# Fitting a minibinder to an HTH cro/C1-type domain-containing protein

The starting design is a 73-residue, four-helix minibinder set against an HTH cro/C1-type domain-containing protein. Nothing was measured in a lab: both structures and outcomes are computed predictions.

Target sequence: MTFAHSETAEHVRTTLGAILRRRREAGELGLADVAGPAQISVGFLSEVERGLKEISIERLLRVATALQTTVGDLYWELARELGAGEPLNAVSWEADPRVQLRRMSQSLDRDALRTVARFSTFLAMSESAPRKRPIGFLR

Starting binder: SMEELYRRLLRRFAEHGYMSEEDIEDLMKDFRRMSRNNRIIITELAIQLLLENGIITLEEFVEFMKEWEELAQ

In silico complex, binder last:
Amino acid sequence: MTFAHSETAEHVRTTLGAILRRRREAGELGLADVAGPAQISVGFLSEVERGLKEISIERLLRVATALQTTVGDLYWELARELGAGEPLNAVSWEADPRVQLRRMSQSLDRDALRTVARFSTFLAMSESAPRKRPIGFLR
Amino acid sequence: SMEELYRRLLRRFAEHGYMSEEDIEDLMKDFRRMSRNNRIIITELAIQLLLENGIITLEEFVEFMKEWEELAQ
Repeated sequence: MTFAHSETAEHVRTTLGAILRRRREAGELGLADVAGPAQISVGFLSEVERGLKEISIERLLRVATALQTTVGDLYWELARELGAGEPLNAVSWEADPRVQLRRMSQSLDRDALRTVARFSTFLAMSESAPRKRPIGFLR
Repeated sequence: SMEELYRRLLRRFAEHGYMSEEDIEDLMKDFRRMSRNNRIIITELAIQLLLENGIITLEEFVEFMKEWEELAQ
């Protein structure tokens, strides 16, 4: 029996909701502490956390801000949990690669630092190439 | 191995015009001189950059991260 699309969507919603709840609880925040700044109801946030409701990207951006994280970090964690990977500890990723590189450069030896600098150069080589495909909706 | 995974990731960058084959070999020389821990970190960074720049799909990202996790143990 195959049910890929319907069950996949439910699994994604449930996984995202669990991530949001864990981050909220890790920050010792109540539902109202997140829902208020995100301009959504407590009830809606509760349903999103339980996988019962979809959340628009616009609302997710505001929720991420209230959780002191980014949509990029949430998206990465979602993808990893759907594939069972484990993250590096203490890594908080920003959508802006420059912030990521600054953060990483403080812990790396000389050869690794040169590699980070070379990646920055390669990504800047073509003015338009890296921006043609938005990260949030990779087809 | 982690080195084999890293080279495959660099090839994906090269296929999309970000670097040449010569660039890949220069990067591999530096990679071989890194500590084991730094190789793990740099390989994870490469996977993230591939996703963030739209070079790989989400499904490919998950597959690479699974391989990376296995090798990092």

The binder's first two helices lie against the target helix carrying Thr115, Arg118, Phe119 and Phe122, mixing hydrophobic packing with salt bridges. Helix 3 stretches across to the target's Trp76 and Trp93, while helix 4 rests on its Tyr75 and Trp76. Each variant mutates the incumbent, the best binder so far, and is compared with it.

## 1. Positions 10, 23 and 34

Q: What do Leu10 to His, Asp23 to Glu and Met34 to Tyr do?

A: The variant ranks worse, and its placement is uncertain. Leu10 normally touches the target's Phe119, Asp23 its Arg118, and Met34 its Ala112 and Thr115. Polar histidine or bulky tyrosine may fit these spots poorly.

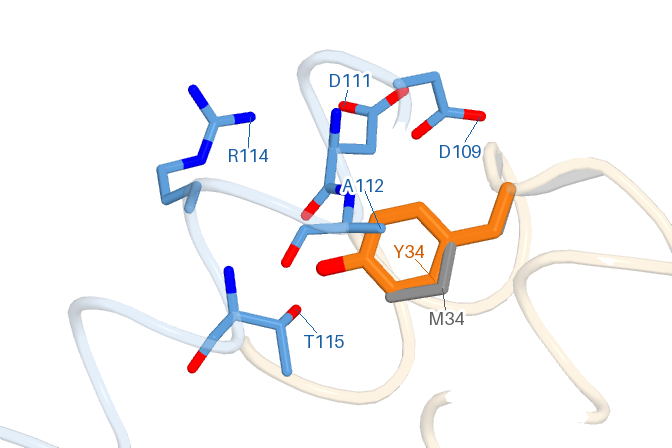
Met34 to Tyr, overlaid on the earlier pose near target Asp111, Ala112 and Thr115, with the old side chain gray, the new orange and the target blue. Dashes in these pictures mark polar contacts in a single prediction; only those that persist from model to model count as bonds in the text.

## 2. Positions 27 and 44

Q: How do Leu27 to Phe and Glu44 to Gln fare?

A: They score about level with the incumbent, which stays. On helix 2, the larger Phe27 reaches the target's Phe119, but binder Tyr6 loses that contact, a possible trade-off. Position 44 leaves the target's Trp76 and only brushes Val91 and Trp93.

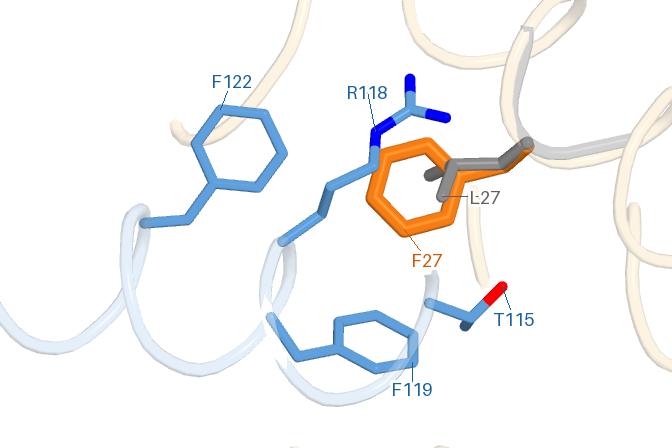
Leu27 to Phe near target Phe119 and Phe122, with the old binder overlaid on the new pose.

## 3. Positions 10, 44 and 51

Q: What about Leu10 to Lys, Glu44 to Ala and Leu51 to Ala?

A: This set comes out behind, with no reliable pose. The alanines shorten helix 3 side chains that meet the target's Trp76 and Tyr75, while lysine brings charge to a Phe119 contact. Each could cost aromatic packing.

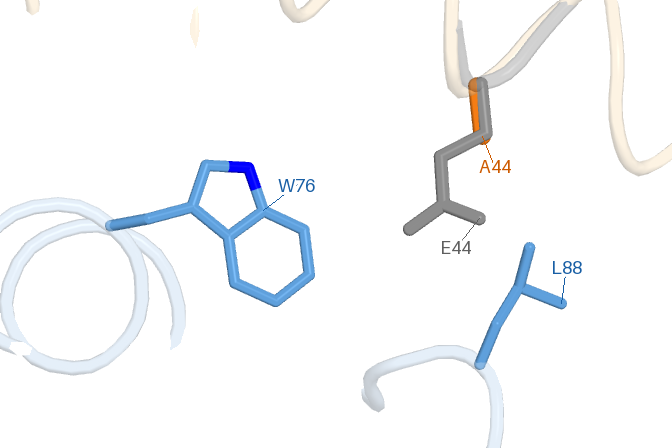
Glu44 to Ala, overlaid on the earlier pose near target Trp76 and Leu88.

## 4. Positions 38 and 44

Q: What happens with Asn38 to Ser and Glu44 to Gln?

A: The variant ranks better and becomes the incumbent. Early in helix 3, Ser38 gives up asparagine's packing but hydrogen-bonds to the side chain of the target's Asp109 as well as its backbone. Gln44 meets the target's Pro87 and Val91, and binder Ile41 gains target Leu88. Gln44 also appeared in the level variant 2, so serine may matter, though neither mutation is tested alone.

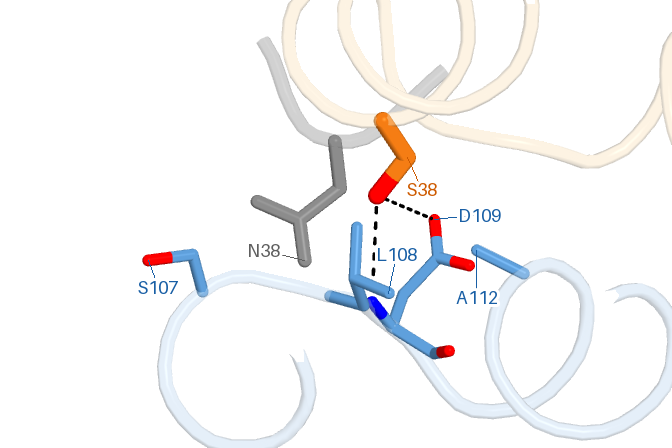
Asn38 to Ser beside target Leu108, Asp109 and Ala112.

## 5. Positions 40 and 65

Q: How do Ile40 to Thr and Met65 to Lys compare?

A: They score below the incumbent, and the binder has no clear position. Ile40 only grazes the target's Leu88, whereas Met65 on helix 4 lies against its Trp76. Adding charge to that hydrophobic contact is a plausible cost.

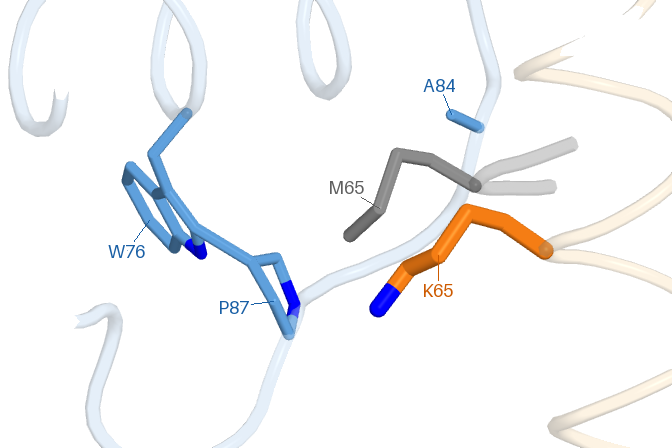
Met65 to Lys near target Trp76, Ala84 and Pro87.

## 6. Positions 53 and 65

Q: And Asn53 to Phe with Met65 to Asn?

A: The pair ranks worse, without a dependable pose. Phenylalanine cannot reproduce Asn53's hydrogen bond to the target's Arg131, and short, polar asparagine probably covers its Trp76 less well than methionine.

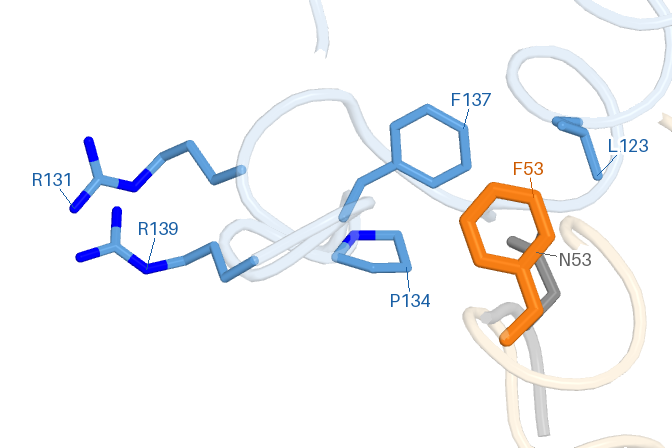
Asn53 to Phe near target Leu123, Arg131 and Phe137.

## 7. Positions 26 and 48

Q: What follows from Asp26 to Glu and Gln48 to Val?

A: The variant comes out ahead in the prediction, and both mutations are kept. Val48 on helix 3 retains the target's Trp76 and Trp93 and adds Val91, a hydrophobic cluster that plausibly prefers valine. Binder Gln44 gains a hydrogen bond to the target's Glu86 backbone and contact with Leu88. These gains may outweigh position 26 losing its salt bridge to target Arg118.

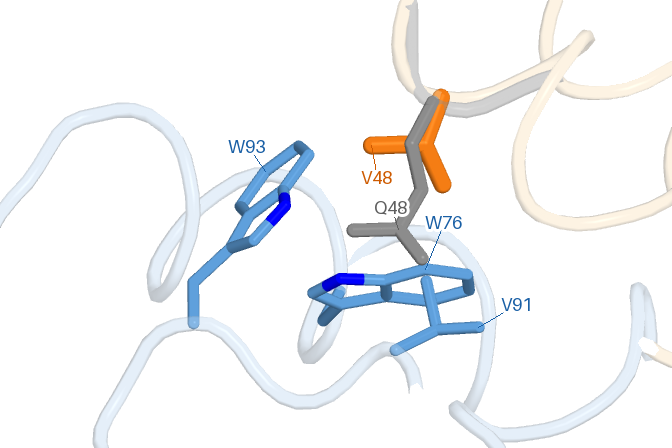
Gln48 to Val among target Trp76, Val91 and Trp93.

## 8. Positions 19 and 27

Q: What do Met19 to Trp and Leu27 to Gln do?

A: They rank far worse, leaving the placement unresolved. Loop residue Met19 normally leans on the target's Phe122, and Leu27 on its Arg118. Rigid bulk at one site or polarity at the other may upset this packing.

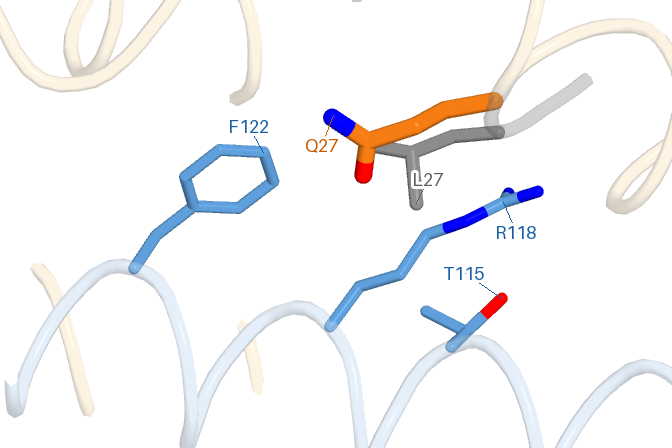
Leu27 to Gln beside target Thr115, Arg118 and Phe122.

## 9. Positions 13, 38 and 53

Q: How do Phe13 to Trp, Ser38 to Leu and Asn53 to Trp fare?

A: The trio scores far below the incumbent and yields no trustworthy pose. Leucine lacks the hydroxyl that serine offers the target's Asp109. The tryptophans may also crowd its Leu123, which both original residues touch lightly.

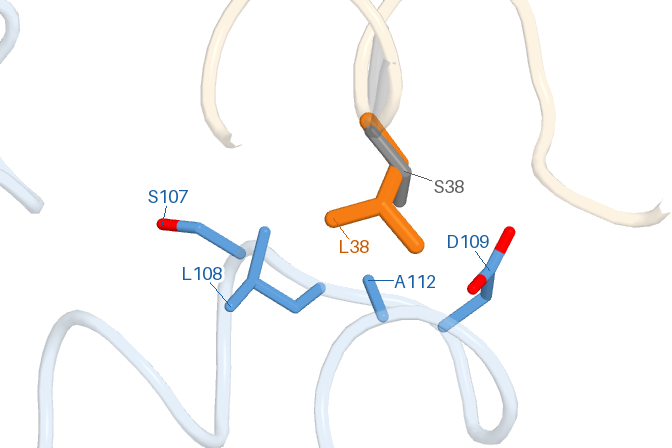
Ser38 to Leu, overlaid on the earlier pose near target Asp109 and Ala112.

## 10. Positions 42, 49 and 53

Q: What about Ile42 to Thr, Leu49 to His and Asn53 to Phe, all on helix 3?

A: This variant comes out far behind, its arrangement in doubt. Ile42 ordinarily covers the target's Ala112 and Thr115, and Leu49 its Phe119 and Leu123. Making both more polar likely erodes the hydrophobic face, though Phe53 may contribute too.

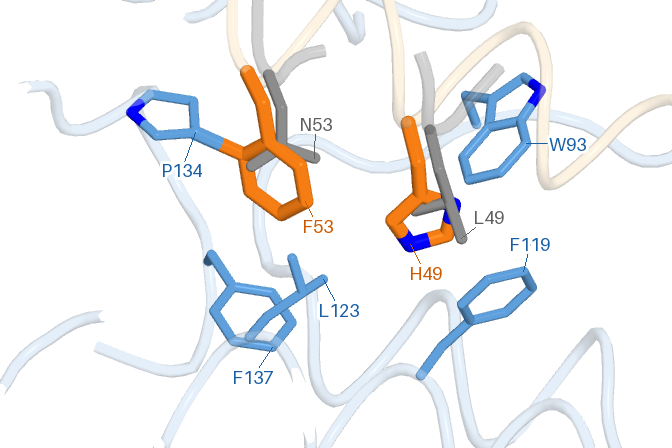
Asn53 to Phe and Leu49 to His near target Trp93, Phe119 and Leu123.

## 11. Positions 6, 14 and 38

Q: What happens with Tyr6 to Ala, Ala14 to Arg and Ser38 to Glu?

A: The result ranks far worse and cannot be placed reliably. Glutamate could repel the target's Asp109, and Ala6 lacks the ring that met its Phe119. Ala14, on helix 1, has no steady contact to lose.

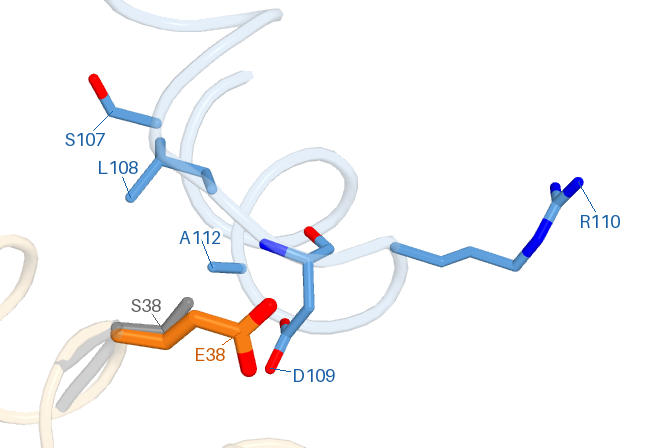
Ser38 to Glu, overlaid on the earlier pose near target Asp109 and Arg110.

## 12. Positions 13, 34 and 40

Q: How do Phe13 to Tyr, Met34 to Val and Ile40 to Pro compare?

A: They score far below the incumbent, with an uncertain pose. Valine may be too short to reach from the binder's loop to the target's Asp111, Ala112 and Thr115. Phe13 and Ile40 make only light contacts, but proline could distort helix 3.

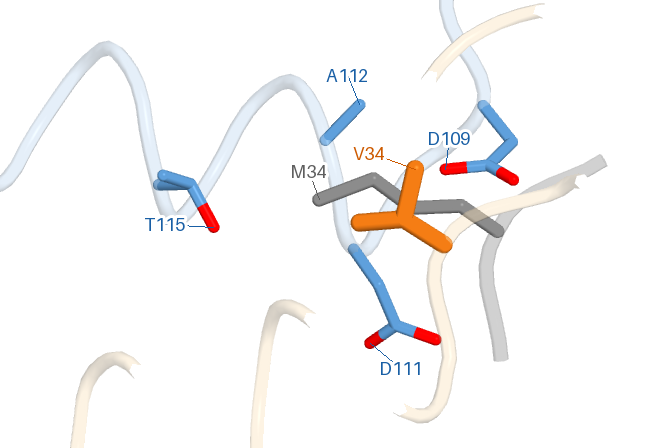
Met34 to Val near target Asp111, Ala112 and Thr115.

## 13. Positions 38 and 44

Q: And Ser38 to Gly with Gln44 to His?

A: The pair falls far behind in the prediction, and no convincing pose emerges. Glycine has no side chain for the target's Asp109. Histidine may miss the geometry that lets Gln44 hydrogen-bond to the target backbone at Glu86 and Leu88.

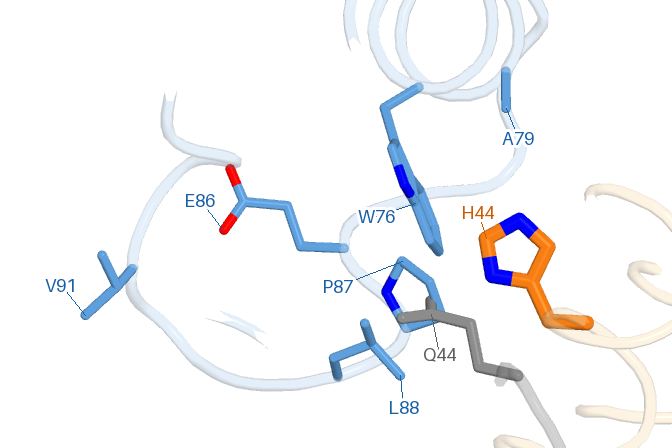
Gln44 to His beside target Trp76, Glu86, Pro87 and Leu88.

## 14. Positions 19, 30 and 34

Q: What do Met19 to Gln, Asp30 to Glu and Met34 to Phe do?

A: They rank far worse, with no settled placement. Glutamate preserves the charge that pairs with the target's Arg114, so the methionines look likelier causes. Glutamine is a more polar partner for its Phe122, and phenylalanine a stiffer one for its Ala112 and Thr115.

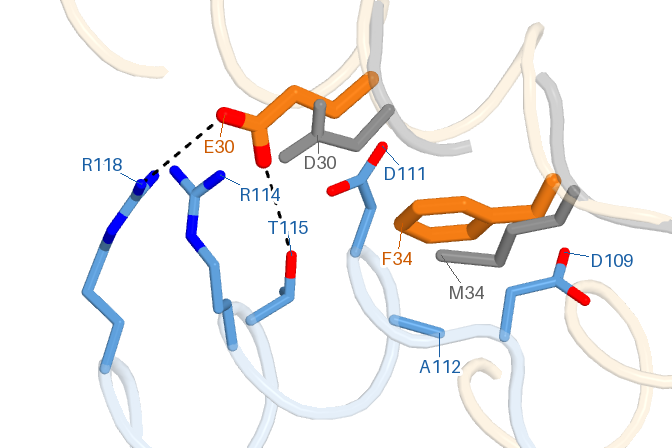
Met34 to Phe and Asp30 to Glu near target Asp111, Arg114 and Thr115.

## 15. Positions 15 and 52

Q: What follows from Glu15 to Val and Glu52 to Gln?

A: The variant scores below the incumbent. Position 15 has no steady contact either way. Gln52 trades a glancing touch on the target's Trp93 for packing on Phe137, while binder Tyr6 loses target Phe119. These contacts do not clearly explain the drop.

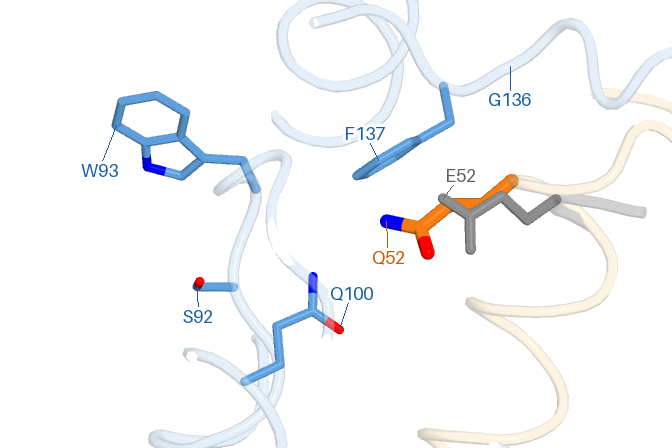
Glu52 to Gln near target Trp93 and Phe137.

## 16. Positions 23, 41 and 66

Q: How do Asp23 to Ile, Ile41 to Met and Lys66 to Tyr fare?

A: They come out far behind, and the pose is unreliable. Isoleucine cannot form Asp23's salt bridge to the target's Arg118. The other mutations reshape side chains that meet its loops, Ile41 around Leu88 and Leu108 and Lys66 at Ala84, so any could contribute.

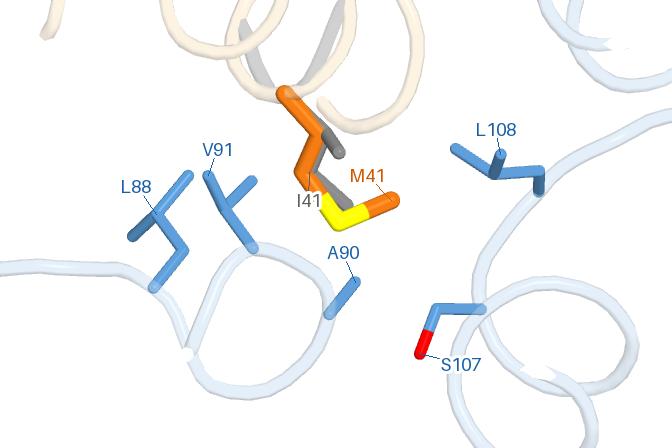
Ile41 to Met, overlaid on the earlier pose near target Leu88, Ala90 and Leu108.

## 17. Positions 51, 53 and 59

Q: What about Leu51 to Ile, Asn53 to His and Glu59 to Val?

A: This variant ranks far better and takes over as incumbent. Ile51 keeps the target's Tyr75, and His53 settles onto its Leu123. On helix 4, Val59 keeps the target's Thr8 and Ala9 and adds Val12, which binder Val62 now also reaches. Broader hydrophobic packing may explain the gain, despite binder Glu69 losing a hydrogen bond to target Gly85.

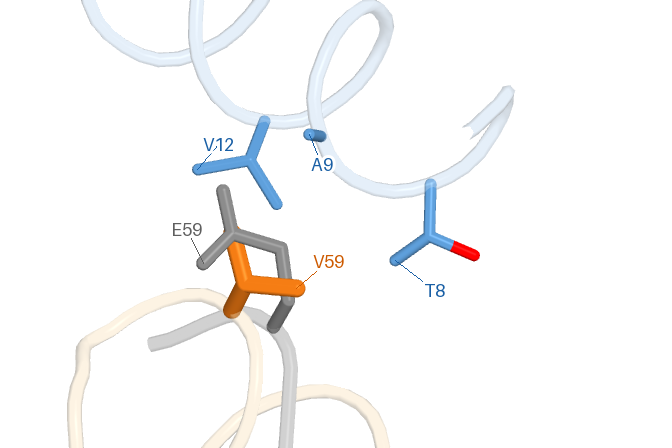
Glu59 to Val beside target Thr8, Ala9 and Val12.

## 18. Positions 46, 53 and 69

Q: What happens with Ala46 to Ser, His53 to Gln and Glu69 to Ser?

A: The variant scores above the incumbent and replaces it. Gln53 still rests on the target's Leu123, while Ser46 only skims its Phe119, and Ser69 its Ala84 and Gly85. Such similar contacts leave the improvement unexplained.

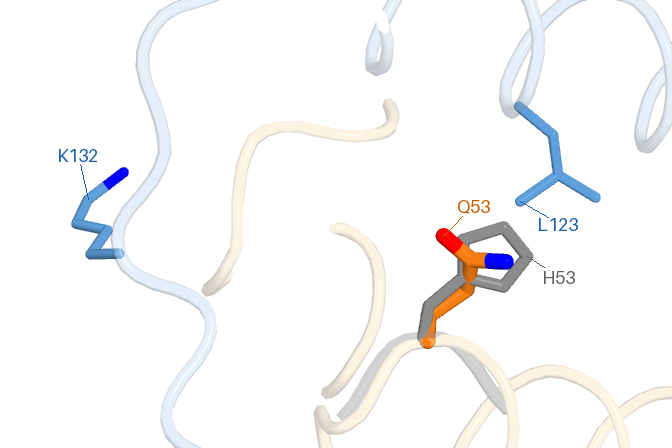
His53 to Gln near target Leu123 and Lys132.

## What this target wants

Variant 18 is the overall best, ranking far better than the start with a confidently predicted interface. It carries Asp26 to Glu, Asn38 to Ser, Glu44 to Gln, Ala46 to Ser, Gln48 to Val, Leu51 to Ile, Asn53 to Gln, Glu59 to Val and Glu69 to Ser.

Final binder: SMEELYRRLLRRFAEHGYMSEEDIEELMKDFRRMSRNSRIIITQLSIVLLIEQGIITLVEFVEFMKEWSELAQ

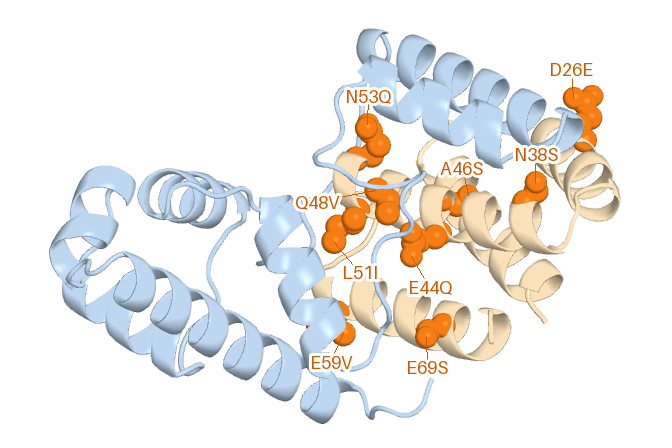
The final complex, with the target pale blue, the binder pale orange and the changed side chains as orange spheres.

The predictions favor a broad hydrophobic face, although mutations always came in groups, so preferences at single positions are inferences. Binder Leu10, Met19 and Leu49 cover the target's Phe119, Phe122 and Leu123, while binder Leu27, Met34 and Ile42 gather around its Thr115. Binder Val48, Ile51 and Met65 meet the target's aromatic Tyr75, Trp76 and Trp93, and binder Val59 and Val62 extend the interface to its Val12.

Polar side chains are favored where they have specific partners: a small hydroxyl at binder position 38 for the target's Asp109, and glutamine at 44 for its Glu86 and Leu88 backbone. In the final model, binder Glu26 and Asp30 pair with the target's Arg118 and Arg114. Histidine or glutamine at binder position 53 accompanies gains, whereas phenylalanine or tryptophan appears only in losing variants.

The predictions argue against putting charged or polar residues at binder positions 10, 42, 49 and 65, replacing the flexible methionines at 19 and 34, or giving up the hydrogen bonds of Ser38 and Gln44.